# Antibody design against a tryptophan-bearing face of CutA1

A tryptophan sits beside a phenylalanine and several glutamates on one face of CutA1, a divalent ion tolerance protein from Comamonadaceae. The starting antibody Fv covered these residues and a nearby loop with its heavy chain, while its light chain reached two helices.

Target: MPAGADTPNLCVVTTTVGSAQDARRLAQAAVHARLAACVQVETITSHFRWEGAVQEEAEWRLTCKTAPRAAEALLALLDEQHPYALPEMVVQRLQASPAYGQWVDGEVAP

Starting Fv: VH: EVQLQQSGAELVKPGASVKLSCTSSGFTFTNSVMQWVKQRPEEGLEWIGRINTANRVTKYDPKFQGKATITVDTSSNTAYLQLNSLTSEDTALYYCTRLLDIHNRKIDYWGQGTLVTVSA VL: DIQMTQSPASLSASVGETVTITCRASGNIGSSLSWFQQKQGKSPQLLVYSVSRLADGVPSRFSGSGSGTQYSLKINSLQPEDFGTYYCQHSTSSTTTFGGGTKLEIK

This is the structural model for those sequences.
Amino acid sequence: MPAGADTPNLCVVTTTVGSAQDARRLAQAAVHARLAACVQVETITSHFRWEGAVQEEAEWRLTCKTAPRAAEALLALLDEQHPYALPEMVVQRLQASPAYGQWVDGEVAP
Amino acid sequence: EVQLQQSGAELVKPGASVKLSCTSSGFTFTNSVMQWVKQRPEEGLEWIGRINTANRVTKYDPKFQGKATITVDTSSNTAYLQLNSLTSEDTALYYCTRLLDIHNRKIDYWGQGTLVTVSA
Amino acid sequence: DIQMTQSPASLSASVGETVTITCRASGNIGSSLSWFQQKQGKSPQLLVYSVSRLADGVPSRFSGSGSGTQYSLKINSLQPEDFGTYYCQHSTSSTTTFGGGTKLEIK
């Protein structure tokens, strides 16, 4: 049907950590709990102000693909286990292609 | 220059409540986590809990739920620890801390500690 | 809940010696491990975070290592100012747990 009638069929939760070990740990936790269907891990460079100066740090970004109904539970798991006290937690509500959205919905716990 | 100034020593009776304060100076009181830590004489450090200064969300060690309440007043850059139903087990030095912990960088400032003595 | 077991509980050493303090976690804590120093009568100070990253101003004679459930703090060539109590800490965005501490005394 026309795009104007679309309802979000995907949530993407993005967070970052400071080591590959923590990225792997969180990614595996989310997928094993069936709170994300897929977690993609990327190496990134973060630029940010820190005590009055701009800093540069290597980090690992996790892009978690989940169903809208599981987003709250996924956020809770990430918050419980995140290594930072002030973690990035960005939530996007999106329209995925129907086949991908259905796959994600099927892999996330009922 | 960052400083955490804690309120003065308290001598209180069993069963009473006490409210300790921790005021930050030399910076803006934002984007940090304030924590409270207990240290009884001859014992180690016990984490009580924390508060995120941006959204006031609190988290506590289970041992301190019901015992401790952490709040902030962002207009005065002050964090508070309230302890209820005091017993001799609450006699301790209480530290506040300011934690910045994001982007693989961490700074952890500690106040000077506030001694709370619970005696009859 | 993660528990942190720190050893030894105390140790005596001379200036110039090298010492190692260990911390064992009851489960995998990854890189969420820090070390603190507390000198008598003073507040604790952060020495190491993320297992091996030195906090600002900390001398390079301090080093941290470890992974999984086993972590160590090594102090090379002890100086008079290094005596005190050392704590490991595991921290997440939701909880914090300290080890029981290691008192490092001058021999």
């Amino acid at each position: 049907m026309p795009a104007g009638a679309d309802t979000p069929n995907l949530c993407v939760v993005t967070t970052t950590v400071g080591s590959a070990q923590d990225a792997r740990r969180l990614a595996q936790a989310a997928v094993h709990a069936r709170l994300a269907a897929c977690v993609q891990v990327e190496t990134i460079t973060s630029h940010f102000r820190w005590e009055g100066a701009v800093q540069e740090e290597a980090e690992w970004r996790l892009t978690c693909k989940t169903a809208p109904r599981a987003a709250e539970a996924l956020l809770a798991l990430l918050d419980e286990q995140h290594p930072y006290a002030l973690p990035e937690m960005v939530v996007q509500r999106l329209q995925a292609s129907p086949a991908y959205g259905q796959w994600v919905d099927g892999e996330v716990a009922p | 220059e960052v400083q955490l100034q804690q309120s003065g020593a308290e001598l209180v009776k069993p069963g009473a409540s006490v409210k300790l304060s921790c005021t930050s100076s030399g910076f803006t009181f934002t984007n940090s986590v304030m924590q409270w830590v207990k240290q009884r004489p001859e014992e180690g450090l016990e984490w009580i809990g924390r508060i995120n200064t941006a959204n006031r969300v609190t988290k506590y060690d289970p041992k301190f739920q019901g015992k401790a309440t952490i709040t902030v007043d962002t207009s005065s850059n002050t964090a508070y620890l309230q302890l209820n139903s005091l017993t001799s087990e609450d006699t301790a030095l209480y530290y506040c801390t300011r934690l910045l912990d994001i982007h693989n960088r961490k700074i952890d400032y500690w106040g000077q500690g506030t001694l709370v003595t619970v005696s009859a | 809940d993660i528990q942190m077991t720190q050893s030894p509980a105390s140790l005596s050493a001379s200036v110039g010696e090298t010492v190692t303090i260990t911390c064992r976690a009851s489960g995998n804590i990854g890189s969420s491990l820090s070390w603190f120093q507390q000198k008598q009568g003073k507040s604790p100070q952060l020495l190491v975070y993320s297992v091996s990253r030195l906090a600002d101003g900390v001398p390079s004679r301090f080093s941290g290592s470890g992974s999984g459930t086993q972590y160590s703090l090594k102090i090379n060539s002890l100086q008079p100012e290094d005596f005190g109590t050392y704590y490991c800490q595991h921290s997440t965005s939701s909880t914090t747990t300290f080890g029981g501490g290691t008192k490092l005394e001058i021999k």

Every structure and effect on binding described here was computed rather than measured. Numbering is sequential along each chain. Binder residues are marked heavy-chain or light-chain, and unmarked residues belong to the target. Each mutant was built on and compared with the current lead, initially the starting Fv.

## CDR-H3 and CDR-L3 around target Tyr84

The first mutant paired heavy-chain Asn104Arg with light-chain Ile29Val. The asparagine had hydrogen-bonded to Tyr84 and the Gly18 backbone, and the isoleucine had grazed Asp22. The binder was now predicted to bind far less readily. No reliable pose emerged, perhaps because arginine was too long for the space beside Gly18.

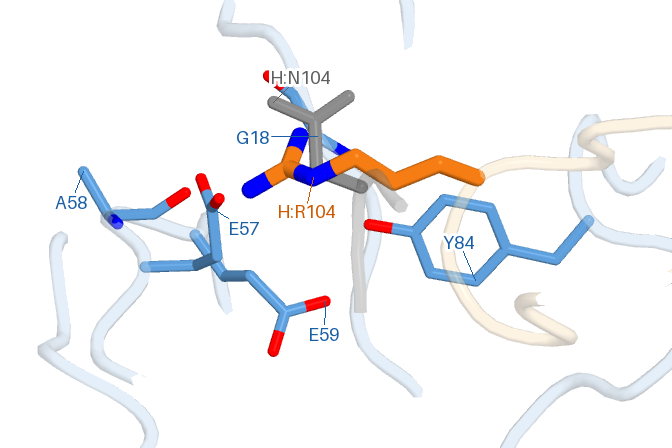
Heavy-chain Asn104Arg laid onto the earlier pose, with the old side chain gray, the new one orange, and target residues including Gly18 and Tyr84 blue. Here and below, any dashes link polar atoms that lie close in one sampled model; only those that persist from model to model count as bonds in the text.

Next came heavy-chain Asn31Leu + His103Ser + Arg105Thr with light-chain Ser93Asn. In order, the old residues had brushed Leu86, hydrogen-bonded to Glu59, salt-bridged Glu57 while lying across Phe48 and Trp50, and rested against Ala85 and Pro87. The swaps left a far weaker predicted binder. Light-chain Asn93 added a bond to Asp79, but those earlier contacts vanished, and the shortened CDR-H3 side chains probably could not reach the strands.

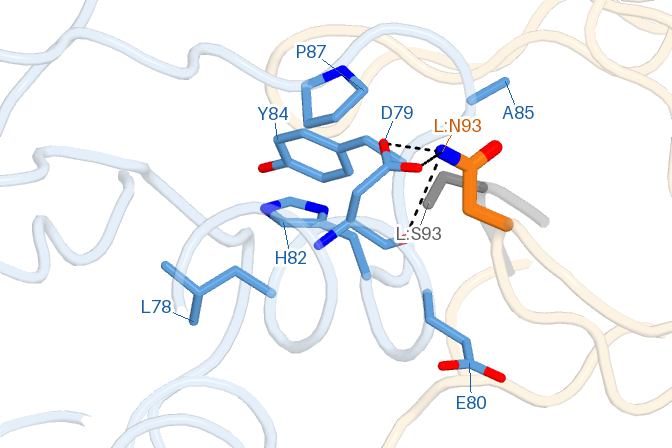
Light-chain Ser93Asn among target Asp79, His82, Ala85 and Pro87.

Heavy-chain Leu100Met + light-chain Ser94Arg replaced residues touching Trp50 and Glu80, respectively. The complex was predicted to form about as readily. Methionine reached Leu86 and arginine salt-bridged Glu80, gains possibly offset by the cost of ordering flexible side chains.

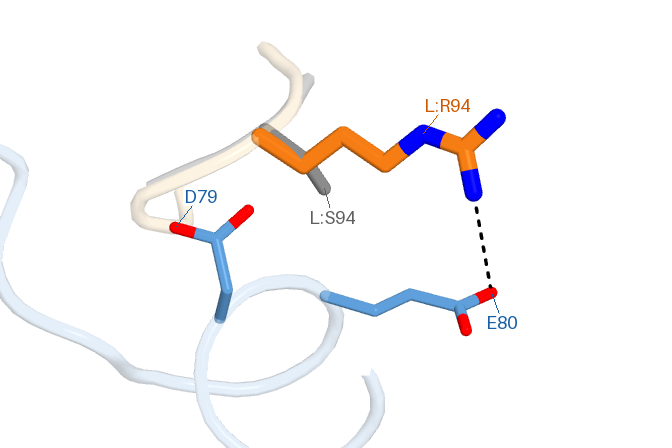
Light-chain Ser94Arg beside target Asp79 and Glu80.

Heavy-chain Arg50Leu + Leu100Trp + Asn104Phe altered contacts with Ala85, Trp50 and Gly18, while light-chain Ser31Glu replaced a hydrogen-bond partner of Ser19 and Asp22. The set seemed to hurt predicted binding. Tryptophan bonded to Glu51, but phenylalanine settled at Leu86, away from Gly18, and heavy-chain Asp101 left Tyr84, suggesting that CDR-H3 had been displaced.

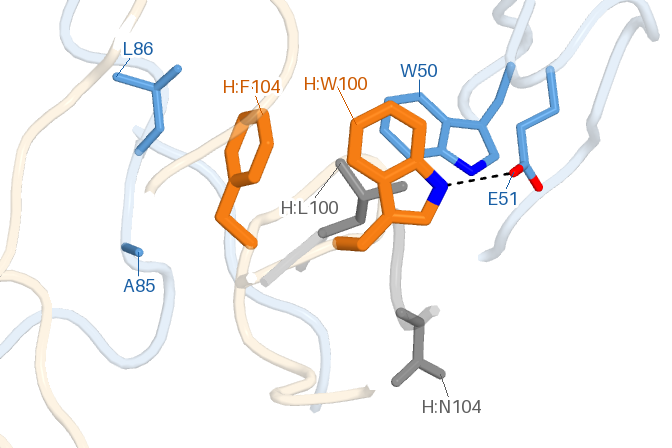
Heavy-chain Asn104Phe + Leu100Trp near target Trp50, Glu51 and Leu86, with the old binder laid onto the new pose.

Heavy-chain His103Val + light-chain Thr92His replaced a histidine engaging Phe48 and Glu59 and a threonine bonded to the Glu80 backbone. The mutant was expected to bind far less readily. It could not be placed with confidence; valine's inability to hydrogen-bond to Glu59 may have contributed.

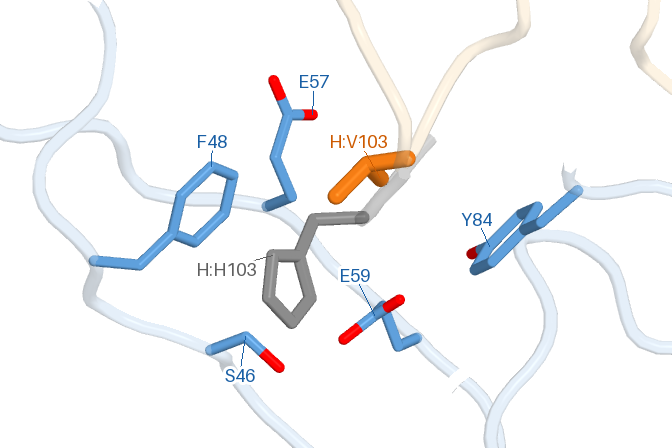
Heavy-chain His103Val near target Phe48 and Glu59.

## The Asp22 helix and the acidic strands

Heavy-chain Ile107Val + light-chain Ser31Thr changed an isoleucine against Trp50 and Glu51 and the serine bonded to Ser19 and Asp22. Swapping them in gave a stronger predicted binder, which became the current lead. Valine kept Trp50, threonine both bonded to and leaned on Asp22, and light-chain Ser93 gained bonds to Asp79 and Tyr84. The light chain may have seated more closely.

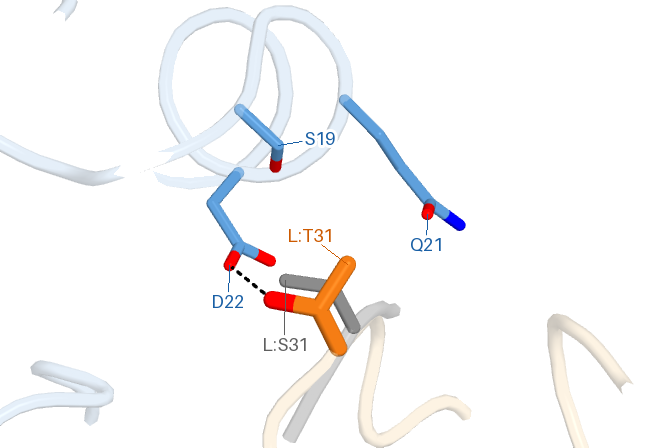
Light-chain Ser31Thr beside target Ser19 and Asp22.

Heavy-chain Arg105Lys + light-chain Ser91Gly replaced the arginine bonded to Gln55 and Glu57 and a serine skimming Pro83. The modelled complex formed about as readily. Lysine lost those bonds but still lay along Phe48, Trp50 and Glu57, suggesting that packing mattered more here than the salt bridge.

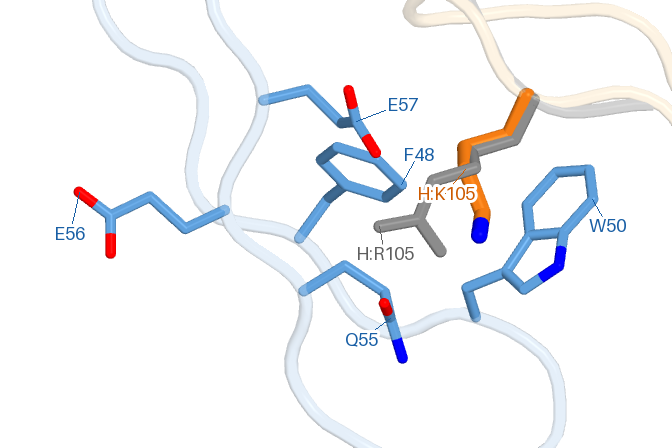
Heavy-chain Arg105Lys against target Phe48, Trp50, Gln55 and Glu57.

Heavy-chain Leu100His + Arg105Lys + Asp108Glu changed two neighbors of Trp50 and a residue without steady contact, while light-chain Thr31Ser undid the mutation at Asp22. Together they seemed not to matter for predicted binding. Histidine and lysine both retained Trp50 and serine recovered Ser19, so the trades may have balanced.

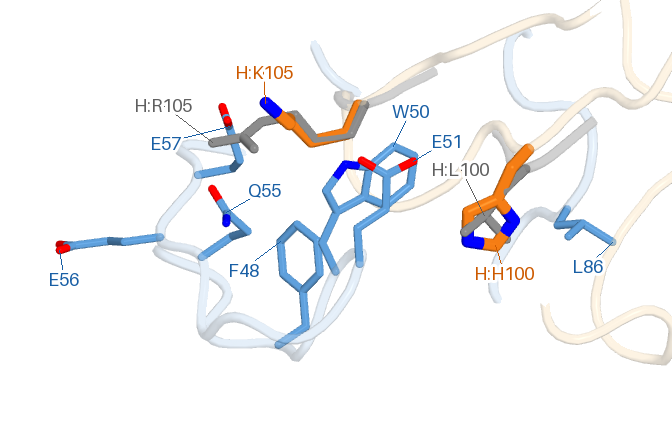
Heavy-chain Arg105Lys + Leu100His around target Phe48, Trp50 and Glu57.

Heavy-chain Asn104Tyr + Tyr109Lys came with light-chain Thr92Lys. The asparagine had nestled against Gly18 and Tyr84, the tyrosine had grazed Glu51, and the threonine had engaged Glu80 and Gln81. The binder was predicted to bind far less readily. Without a dependable pose the cause was unclear, though bulk at heavy-chain 104 was again a suspect.

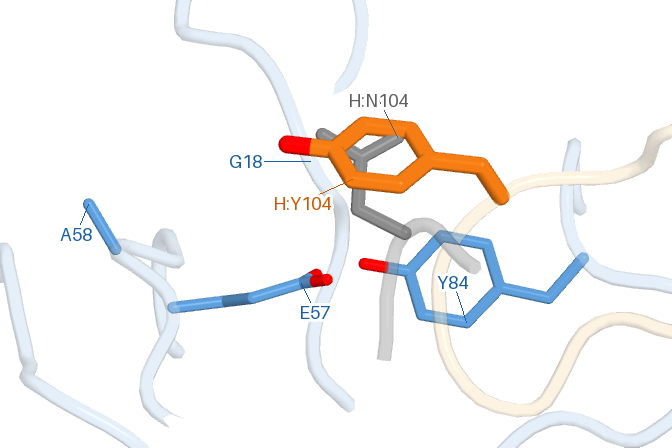
Heavy-chain Asn104Tyr near target Gly18 and Tyr84.

## The Phe48, Trp50 and Leu86 patch

Heavy-chain Thr53Ile + Ile102Phe + Arg105Lys was joined by light-chain Ser32Gly. The threonine had no steady contact, the isoleucine touched Leu86, the arginine spanned the strands, and the serine met Pro83. The swaps produced a stronger predicted binder and were carried forward. Phenylalanine bridged Phe48, Trp50 and Leu86, and burial of this hydrophobic patch was a plausible cause, though no mutant isolated it.

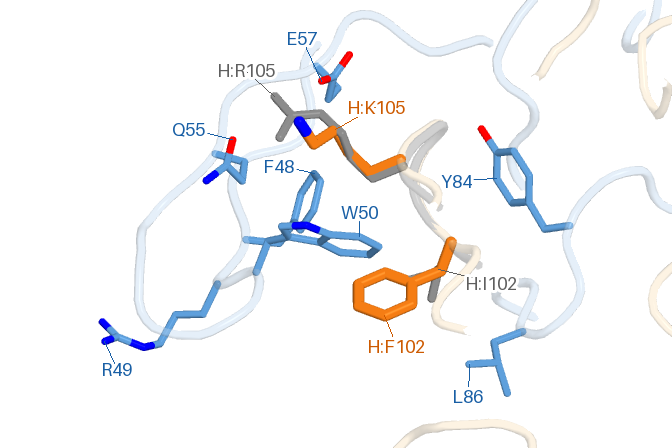
Heavy-chain Arg105Lys + Ile102Phe at target Phe48, Trp50, Glu57 and Leu86.

Heavy-chain His103Phe + Lys105Val and light-chain Thr31Gln + Ser93Phe replaced partners of Glu59, Trp50, Asp22 and Asp79, respectively. Upon these mutations, the complex was expected to form far less readily. No trustworthy pose remained. Neither phenylalanine side chain could donate a hydrogen bond to a carboxylate, a possible reason.

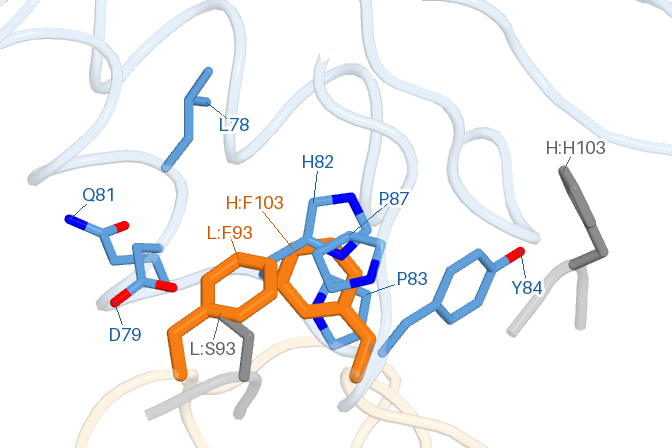
Light-chain Ser93Phe + heavy-chain His103Phe laid onto the earlier pose, with target Asp79, His82 and Tyr84.

Heavy-chain Leu100Val + light-chain Asn28Asp changed a leucine on Trp50 and an asparagine just reaching Arg25. The pair seemed to make little difference to computed binding. Valine held Trp50, and aspartate settled against Arg25, perhaps too peripheral a contact to count.

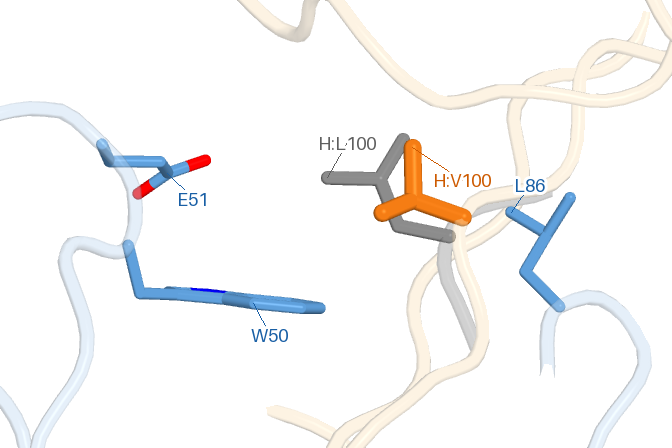
Heavy-chain Leu100Val near target Trp50, Glu51 and Leu86.

Heavy-chain Asn31Gly + Arg50Asn + Phe102Ile replaced residues grazing Leu86 and Ala85, along with the bridging phenylalanine. The mutant was predicted to bind less readily. Isoleucine touched Tyr84 and Leu86 but missed Phe48 and Trp50, consistent with a benefit from the aromatic ring.

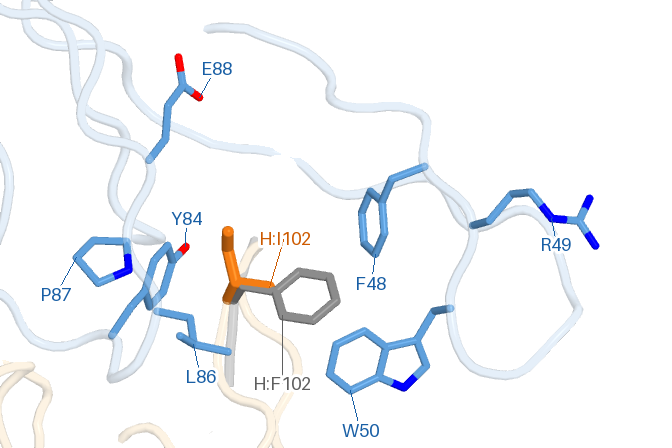
Heavy-chain Phe102Ile among target Phe48, Trp50, Tyr84 and Leu86.

## The light chain near Asp79 and Pro83

Heavy-chain Phe29Ser and light-chain Ser91Gly + Thr96Ala involved little of the interface: only the old serine had brushed His82 and Pro83. The set seemed to help predicted binding, and this mutant became the current lead. The new residues added no contacts to explain it, but light-chain Ser94 gained packing and a backbone bond with Asp79, hinting that CDR-L3 had resettled.

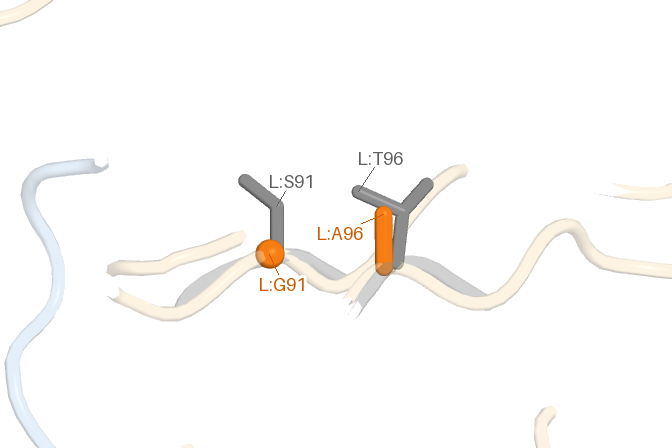
Light-chain Ser91Gly + Thr96Ala, with no target residue near enough to draw.

Heavy-chain Leu100Tyr + Phe102Gln altered two contacts with Trp50, while light-chain Arg53Tyr + Ser93Tyr replaced polar partners of Glu57 and Asp79. Swapping these in left a far weaker predicted binder. Glutamine held only Leu86, the Glu57 salt bridge disappeared, and Asp79 lost both its serine bond and its salt bridge to heavy-chain Lys59. The losses probably compounded.

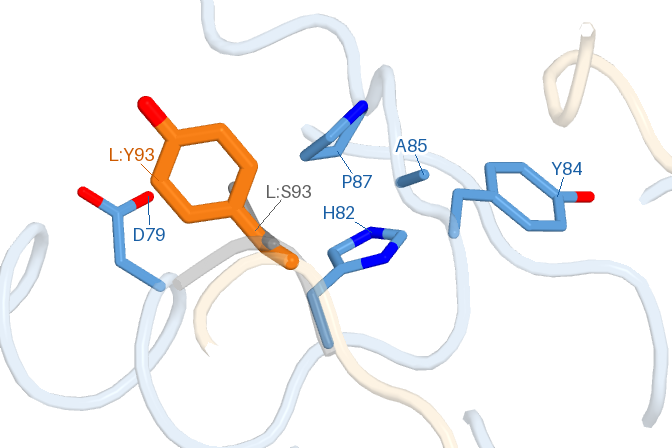
Light-chain Ser93Tyr beside target Asp79, His82, Tyr84 and Pro87.

Heavy-chain Leu100Phe + light-chain Gly30Thr replaced a leucine on Trp50 and Glu51 and a glycine skirting Gln21, Asp22 and Arg25. The modelled complex formed less readily. Threonine met Arg25 and Pro83, but phenylalanine scarcely reached Trp50 and heavy-chain Asn104 stopped packing against Tyr84. The added bulk may have shifted CDR-H3.

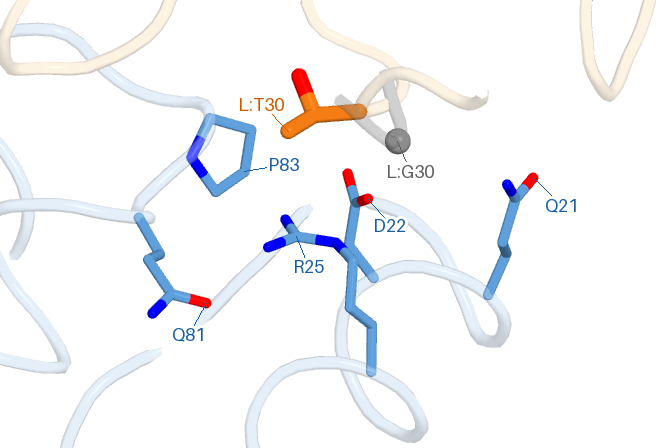
Light-chain Gly30Thr near target Asp22, Arg25 and Pro83.

## The heavy chain near Glu51 and Leu86

Heavy-chain Asn52Trp + Tyr109His changed an asparagine grazing Leu86 and a tyrosine hydrogen-bonded to Glu51. The pair seemed to hurt computed binding. Tryptophan bonded to the Ala85 backbone, but the shorter histidine lost the Glu51 bond, possibly a poor exchange.

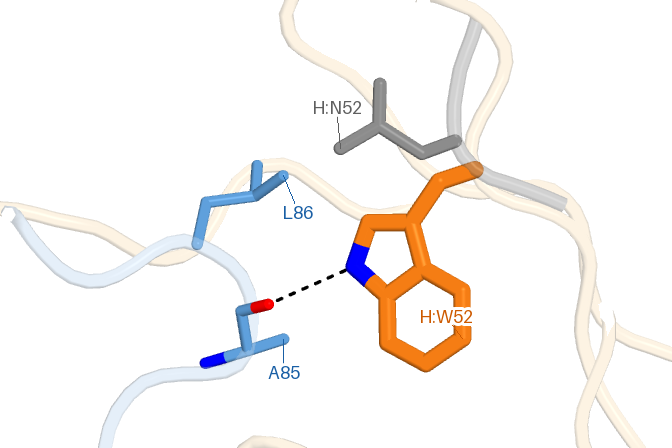
Heavy-chain Asn52Trp beside target Ala85 and Leu86.

Heavy-chain Phe102Arg + Asn104Gly + Val107Arg replaced two hydrophobic partners of Trp50 and the asparagine at Gly18 and Tyr84, while light-chain Gly32Asn enlarged a residue near Pro83. The binder was expected to bind far less readily. Both arginines reached Trp50 and one salt-bridged Glu51, but glycine lost the asparagine's packing and heavy-chain Asp101 lost its backbone bond to Leu86, suggesting a loosened loop.

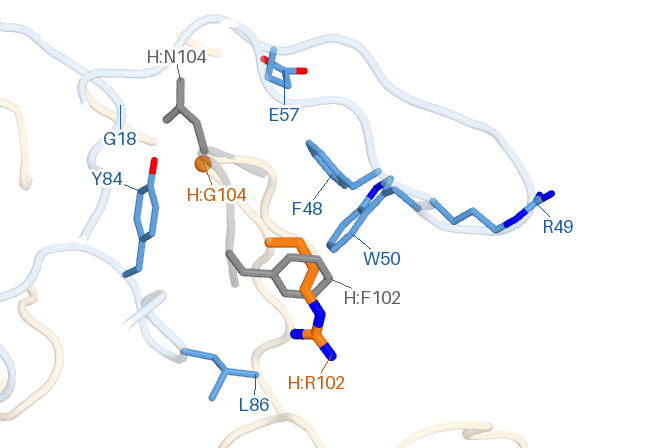
Heavy-chain Phe102Arg + Asn104Gly among target Gly18, Phe48, Trp50 and Tyr84.

## The whole interface

The best design carried heavy-chain Phe29Ser + Thr53Ile + Ile102Phe + Arg105Lys + Ile107Val and light-chain Ser31Thr + Ser32Gly + Ser91Gly + Thr96Ala. It was predicted to bind far better than the starting Fv, with a confidently modelled interface.

Final Fv: VH: EVQLQQSGAELVKPGASVKLSCTSSGFTSTNSVMQWVKQRPEEGLEWIGRINIANRVTKYDPKFQGKATITVDTSSNTAYLQLNSLTSEDTALYYCTRLLDFHNKKVDYWGQGTLVTVSA VL: DIQMTQSPASLSASVGETVTITCRASGNIGTGLSWFQQKQGKSPQLLVYSVSRLADGVPSRFSGSGSGTQYSLKINSLQPEDFGTYYCQHGTSSTATFGGGTKLEIK

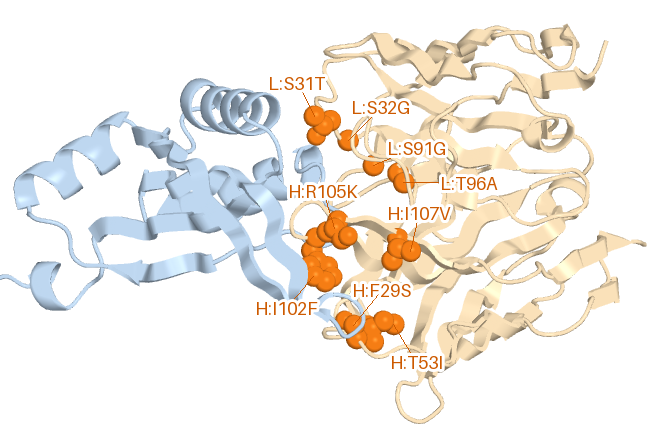
The final complex, with the target pale blue, the binder pale orange and the mutated side chains as orange spheres.

Because mutations came in groups, preferences at single positions remain inferences. The predictions favored a CDR-H3 that covered Phe48, Trp50 and Leu86, using phenylalanine at heavy-chain 102, lysine or arginine at 105 and a compact hydrophobic residue at 107. They favored keeping heavy-chain Asp101 against the Ala85 and Leu86 backbone, heavy-chain His103 on Glu59, heavy-chain Asn104 by Gly18 and Tyr84, and heavy-chain Tyr109 on Glu51. Heavy-chain 100 accepted leucine, methionine, histidine or valine.

In the light chain, the predictions favored small hydroxyl side chains at 31, 92 and 93, facing Asp22, Glu80 and Asp79, with glycine at 32 and 91. The best design also kept the salt bridges from light-chain Arg53 to Glu57 and heavy-chain Lys59 to Asp79. The changes to avoid were large aromatics at heavy-chain 100 and replacements of heavy-chain His103, heavy-chain Asn104, light-chain Thr92 or light-chain Ser93, all of which appeared only in mutants with weaker predicted binding.